Side-chain replacements in a minibinder against a putative type III restriction enzyme res subunit

The target was the putative res subunit of a type III restriction enzyme from Pseudomonadota.

Target sequence: MRRATEGEGFRFDILEPHDPSLGDNVEKAVGLARFAERHGHLFGRIQLIRRRHSPAGGDAFFRLEINRTAMQKKLLLVTTNPQLDALFAAEAMSVGSSGG

Starting binder sequence: SIRHFIIPLFDEKYFNEKEYRKLIKKYFKNIKSDQIFFIHYSPSSSEEIEKVYEKAIEVVEEVIKKYQ

The predicted pose of the binder on its target:
């Protein structure tokens, strides 16, 4: 879905780095989902980014796309960090994937 | 479309603009430093998290105004 600002030659993406060990991750993810529900039409991608350390060298990064209605609905039902971690593990894509 | 990235940083302990600038430039070709914006949030305020993200709208408005 195109954003209103793309007709003006701009694309705005929100990338939030996420430390899965923090206690406020659910509040942040739910808040970002509510923001996207109201204002996502202004943005291209709205993503949570998590880093995973790779034994092969360098870090791997994974992105959870929030600027989709289905993901917003799932996030608004999350109440615990384990639920958020499970959703991320099931739905996130590696950085560099087109995803679309 | 000219891409702009808005990056909320919620904690001074996890503040690392240099790392995130490198990450963006590594994975997205031809991104200049003035296309990357950081929103710093102080956890001491306990402000609603959604209001922190509303600052991203201010970035959108400022960029569009600059280029008309």
């Amino acid at each position: 879905m195109r954003r209103a600002t793309e007709g003006e030659g701009f694309r705005f993406d929100i990338l939030e780095p996420h430390d899965p060990s923090l206690g406020d991750n659910v509040e942040k993810a739910v808040g970002l989902a509510r923001f996207a529900e109201r204002h996502g039409h202004l943005f291209g991608r709205i993503q949570l980014i998590r880093r995973r350390h790779s034994p092969a060298g360098g870090d791997a990064f994974f992105r959870l796309e929030i600027n989709r209605t289905a993901m917003q609905k799932k996030l608004l039902l999350v109440t615990t960090n384990p639920q958020l971690d499970a959703l991320f593990a099931a739905e996130a894509m590696s950085v560099g994937s087109s995803g679309g | 479309s000219i891409r702009h990235f808005i990056i909320p940083l919620f904690d001074e302990k996890y503040f690392n603009e240099k790392e995130y600038r490198k990450l963006i430039k590594k994975y997205f070709k031809n991104i200049k430093s003035d296309q990357i914006f950081f929103i710093h949030y102080s956890p001491s305020s306990s402000e609603e998290i959604e209001k922190v993200y509303e600052k991203a709208i201010e970035v959108v408005e400022e960029v569009i105004k600059k280029y008309q």

All structures and effects on binding were computed rather than measured, with each verdict resting on how a structure prediction model rated the interface.

1. P8V, in the binder's first strand, was predicted to strengthen binding. Proline had rested against target I14 and E16, whereas valine met P17 in a shifted pose. Binder I2 gave up its backbone hydrogen bonds to target G9 and R11 as the strand pairing slid by one residue, bringing binder R3, F5, I7 and L9 into register. Proline lacks an amide hydrogen and restricts the backbone, so removing it probably let the strand pair further along the target's edge. This variant became the working design.

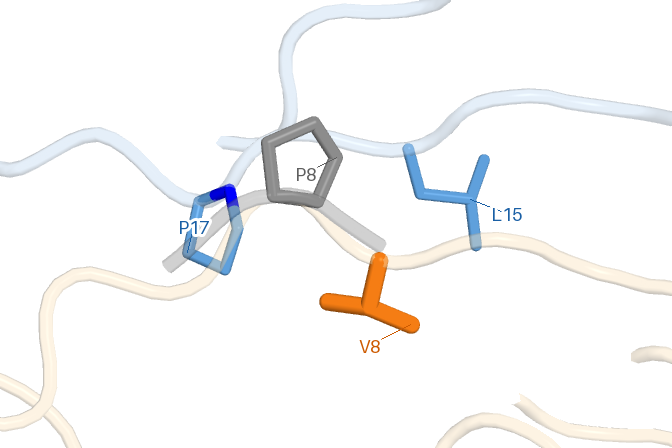
P8V beside target L15 and P17, with the old binder laid onto the new pose, the old side chain gray, the new one orange and target residues blue. Here and below, any dashes link polar atoms that lie close in one sampled model; the text follows the consensus of the predictions, so the two can differ.

2. With Y53R, in the binder's second helix, computed binding went up. Tyrosine had hydrogen-bonded to the backbone of target K28 and L32 and lain against G31, L32 and F35. Arginine kept the K28 bond and the packing with L32 and F35, and added a salt bridge to target E16. It seemed to suit a hydrophobic patch bordered by an acid, offering an aliphatic stem and a charged tip. The working design now carried P8V/Y53R.

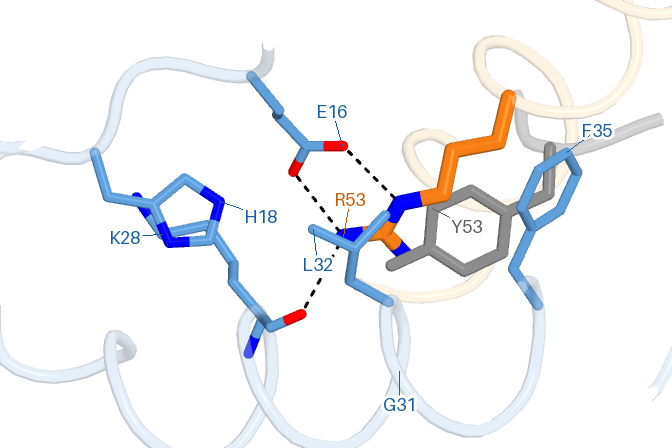
Y53R among target E16, H18, K28, G31, L32 and F35.

3. S46L, near the start of the second helix, scored about level with the working design and was not kept. The serine's hydrogen bond to target E27 gave way to a leucine contact with the same residue, and binder E50 lost its salt bridge to target R38. Trading these polar interactions for packing brought no apparent benefit.

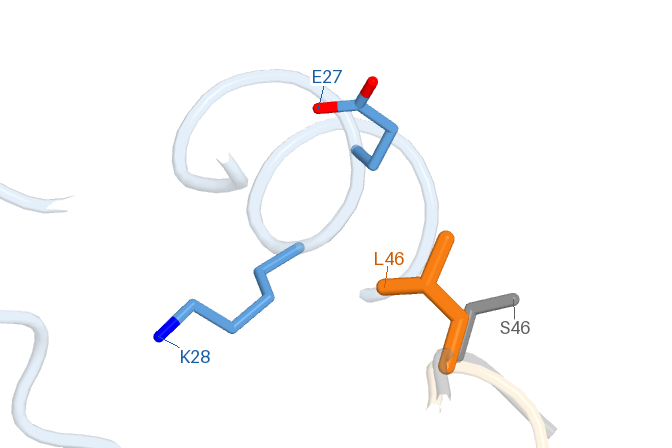
S46L next to target E27 and K28.

4. F28Y, in the loop after the binder's first helix, left predicted binding essentially unchanged. Phenylalanine had leaned on target R45, while tyrosine hydrogen-bonded to both R45 and D13 and lay against D13. The new bonds may only have repaid the cost of taking those polar groups away from water. Phenylalanine stayed.

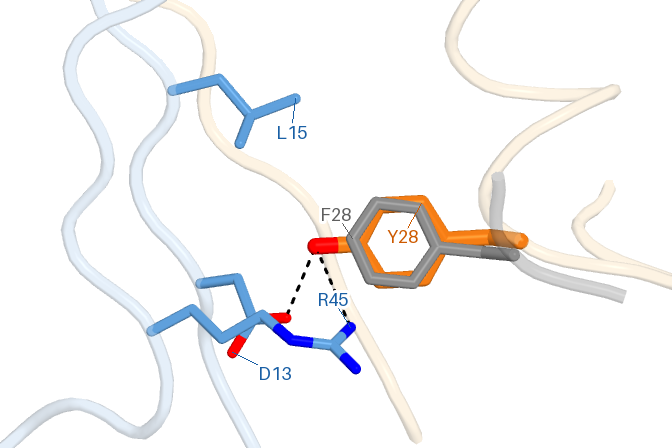
F28Y with target D13, L15 and R45.

5. The E54K variant was, by the model, about as likely to bind as the working design, and was set aside. Glutamate and lysine alike only grazed target F35 from the second helix. With so little contact, even a charge reversal presumably had little to act on.

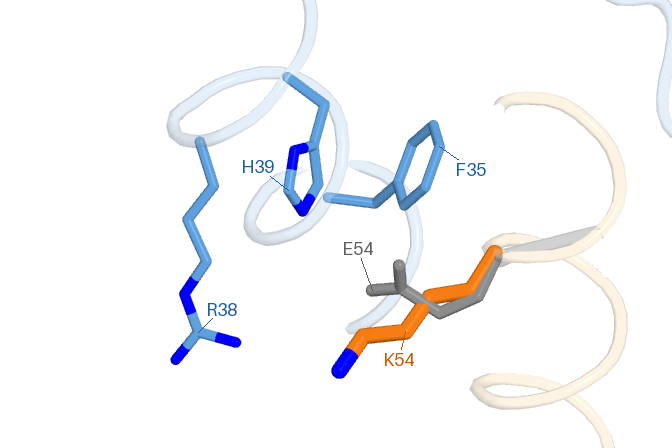
E54K near target F35, R38 and H39.

6. E19Q, in the first helix, made no appreciable difference to computed binding. Glutamate had formed a salt bridge with target R51 but also sat close to the negative charge of target D59. Glutamine lost the bridge, hydrogen-bonded to D59 and stayed against target F61. The lost attraction and the relieved repulsion plausibly cancelled, and the working design kept its glutamate.

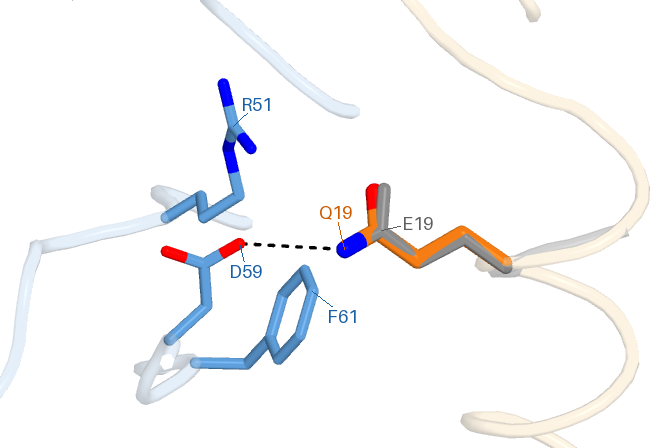
E19Q alongside target R51, D59 and F61.

7. Predicted binding held steady with E50H, in the second helix. The glutamate's salt bridge to target R38 disappeared, and histidine touched target G31 instead. That bridge had also gone without a net penalty in the S46L variant, which suggested that it contributed little. The replacement was not carried forward.

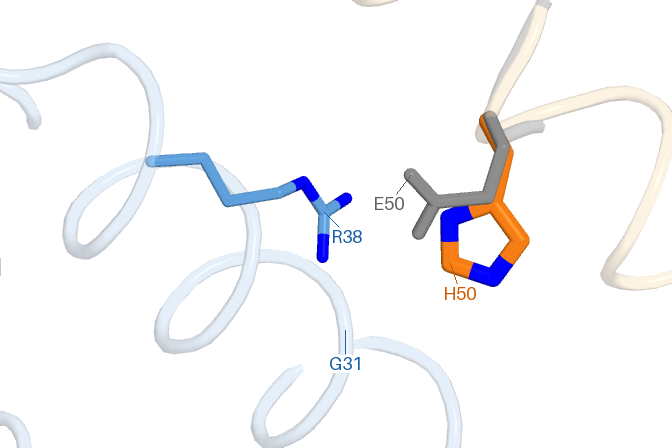
E50H with target G31 and R38.

8. R53M was predicted to diminish binding, so arginine remained. Methionine preserved the contacts with target L32 and F35 but could supply neither the salt bridge to E16 nor the hydrogen bond to the K28 backbone. Elsewhere, binder D11 gained a salt bridge to target K28 while approaching the like-charged D24, and the first helix lost contacts with target F61 and V95. A hydrophobic stem alone appeared insufficient at position 53.

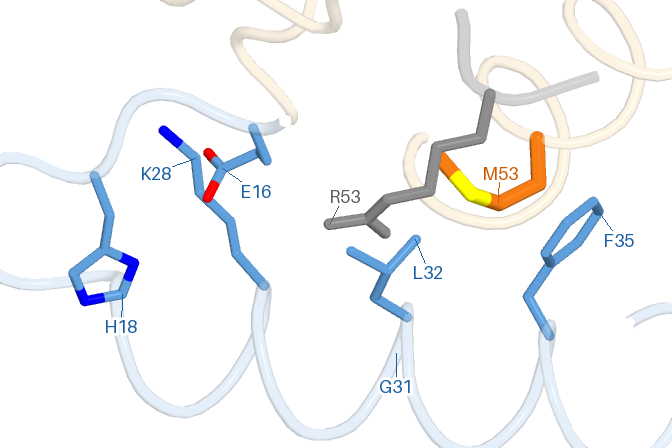
R53M surrounded by target E16, H18, K28, G31, L32 and F35.

9. V8P, which restored the starting residue in the strand, scored far below the working design and was dropped. Where valine had met target P17, proline returned to I14 and E16. The pose shifted, and binder I2 recovered its backbone hydrogen bonds to target G9 and R11, a mark of the original register. Arginine was still present at binder position 53, so its benefit may have depended on the newer strand alignment.

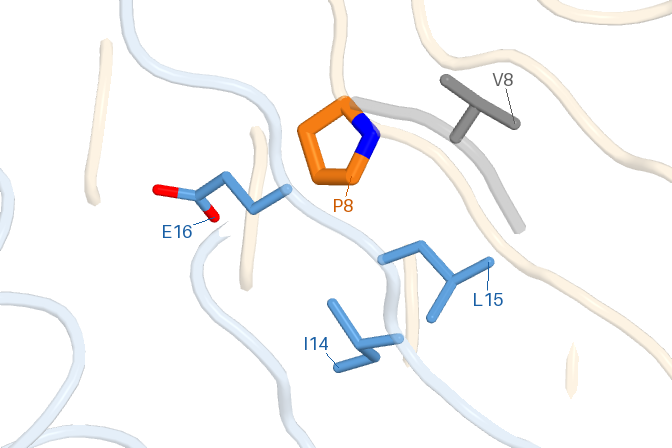
V8P beside target I14, L15 and E16, with the old binder superimposed on the new pose.

10. V63L, late in the second helix, neither raised nor lowered computed binding appreciably. Valine had touched both F10 and F12 of the target, while leucine reached only F12. This aromatic patch seemed to tolerate either aliphatic side chain without rewarding the larger one, and valine was retained.

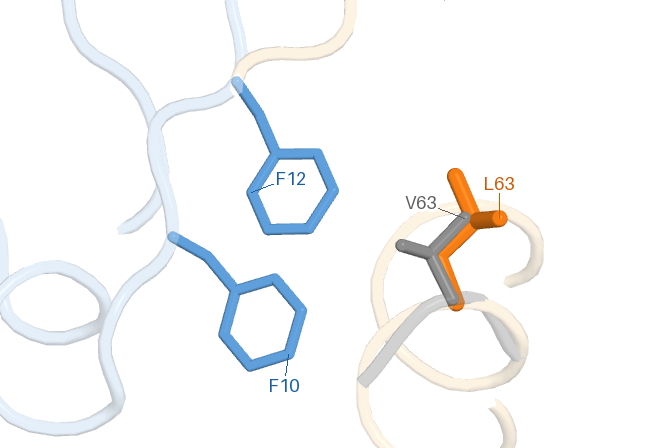
V63L against target F10 and F12.

11. I2V, in the binder's N-terminal loop, scored much the same as the working design and was not adopted. The shorter side chain lost isoleucine's contact with target G9 but held on to F10 and R11. Position 2 lay just outside the paired strand in this register, which may explain why a methyl group mattered so little.

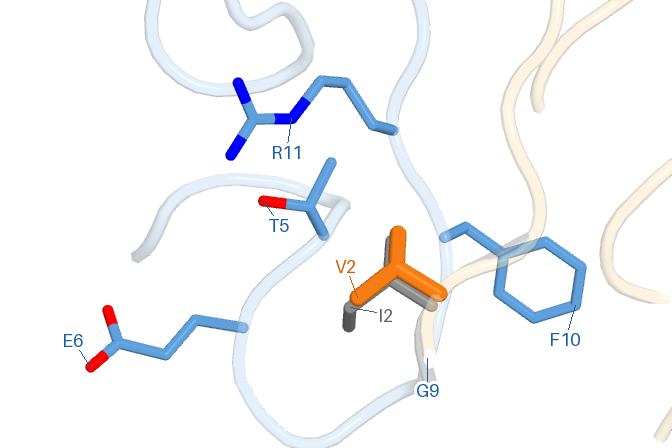
I2V near target T5, E6, G9, F10 and R11.

12. The model judged the F5L variant less likely to bind. Like phenylalanine, leucine at this strand position lay against target F10 and F12 and made backbone hydrogen bonds with R11 and D13, so the contacts did not explain the drop. One possibility was that a broad aromatic ring fitted the target's rings better than a smaller, branched side chain. The working design kept F5.

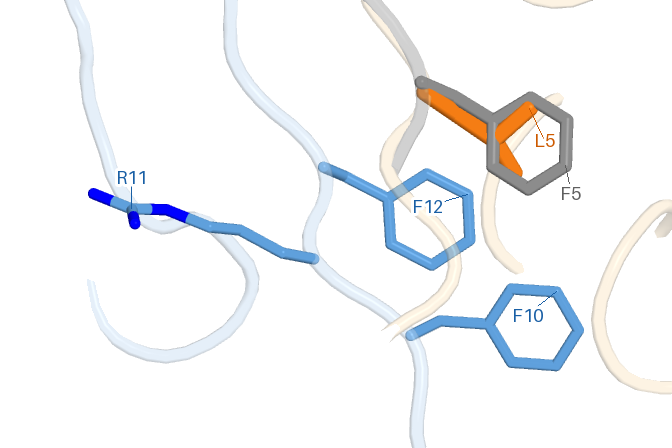
F5L with target F10, R11 and F12.

13. Y20F, in the first helix, had little effect on predicted binding. Tyrosine had contacted target P17 and F61, and phenylalanine added L15 and I49, although binder V8 lost its own contact with P17. The hydroxyl looked dispensable on this hydrophobic surface, but the wider set of neighbors gave no net advantage, and tyrosine stayed.

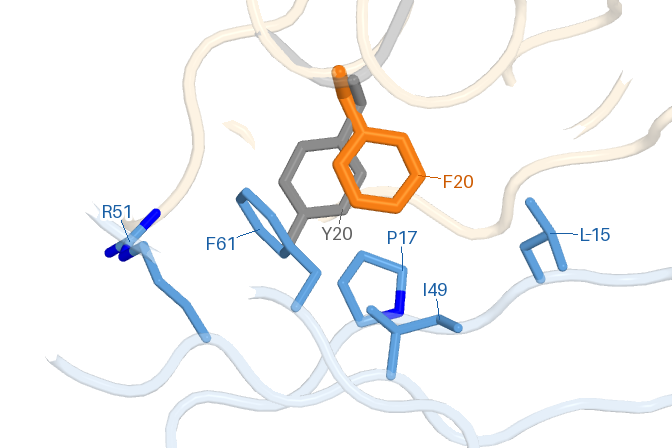
Y20F among target L15, P17, I49, R51 and F61.

14. A56I, in the middle of the second helix, scored on a par with the working design and was left out. Alanine had touched only target I14, while isoleucine also reached F35 and F43. Meanwhile binder R53 lost its salt bridge to target E16, and binder I57 lost contact with target H39 and L42. The extra bulk apparently gained packing at its neighbors' expense.

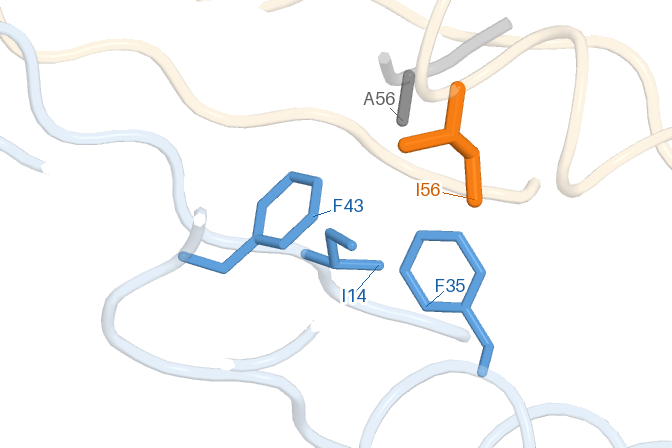
A56I facing target I14, F35 and F43.

15. Computed binding went down with R53S. Serine retained only the contact with target F35, giving up arginine's interactions with E16, L32 and the K28 backbone. As with methionine, binder D11 formed a salt bridge to target K28, without making up the difference. Taken together, the residues tried here suggested that the site preferred both length and positive charge. Arginine was kept.

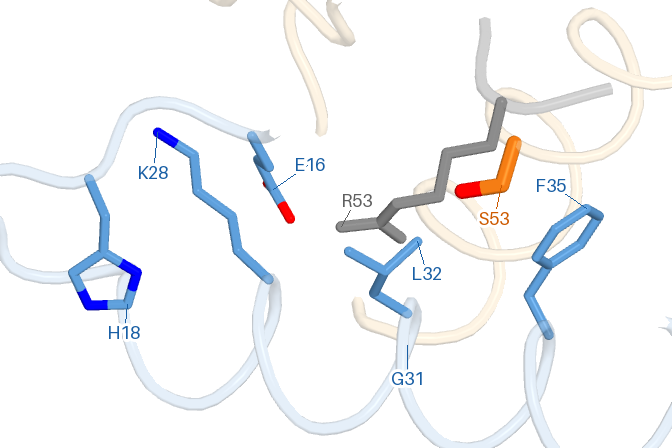
R53S amid target E16, H18, K28, G31, L32 and F35.

16. L9E, in the binder's first strand, was predicted to weaken binding and was not taken up. Leucine had nestled against target I14 and E16 while its backbone paired with L15. Glutamate merely brushed target P17, and the pose shifted, with binder I2 again bonding to the backbone of target G9 and R11. A carboxylate was probably unwelcome beside hydrophobic I14 and acidic E16, and the strand appeared to slip back toward its starting register even without a proline at position 8.

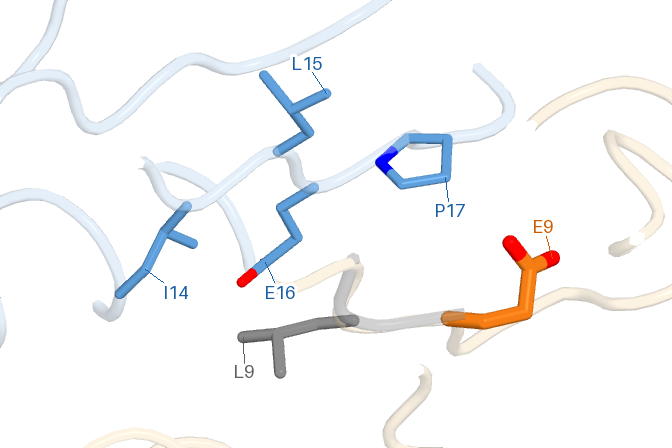
L9E with target I14, L15, E16 and P17.

The best design overall was P8V/Y53R, which scored far above the starting binder and had a confidently predicted interface.

Final binder sequence: SIRHFIIVLFDEKYFNEKEYRKLIKKYFKNIKSDQIFFIHYSPSSSEEIEKVREKAIEVVEEVIKKYQ

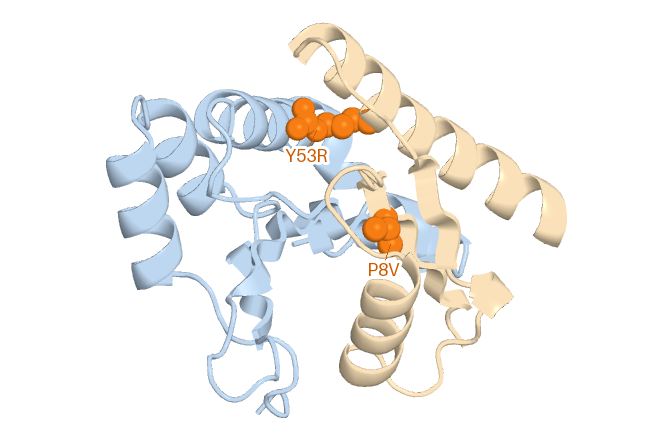
The whole final complex, with the target pale blue, the binder pale orange and the side chains that differ from the start shown as orange spheres.

Above all, the predictions favored a binder strand paired along target G9 to L15 through the backbones of binder R3, F5, I7 and L9. That register went with valine rather than proline at position 8 and a hydrophobic leucine at position 9, while phenylalanine was preferred to leucine at position 5, against target F10 and F12. On the second helix, they favored arginine at position 53, able to lie across target L32 and F35 and reach E16. Binder A56, I57, V60, V63, I64 and Y67 covered the adjoining hydrophobic surface, and binder Y20, L23 and I24 covered the patch around target L15, P17 and F61, although most of these positions were never varied.

The replacements to avoid, by the model, were a proline at binder position 8, an acid at 9, loss of the ring at 5, and an uncharged residue at 53. Extra bulk at 56 or 63, small trims at 2 or 20, and the changes in polarity or charge tried at 19, 28, 46, 50 and 54 were tolerated but offered no predicted gain.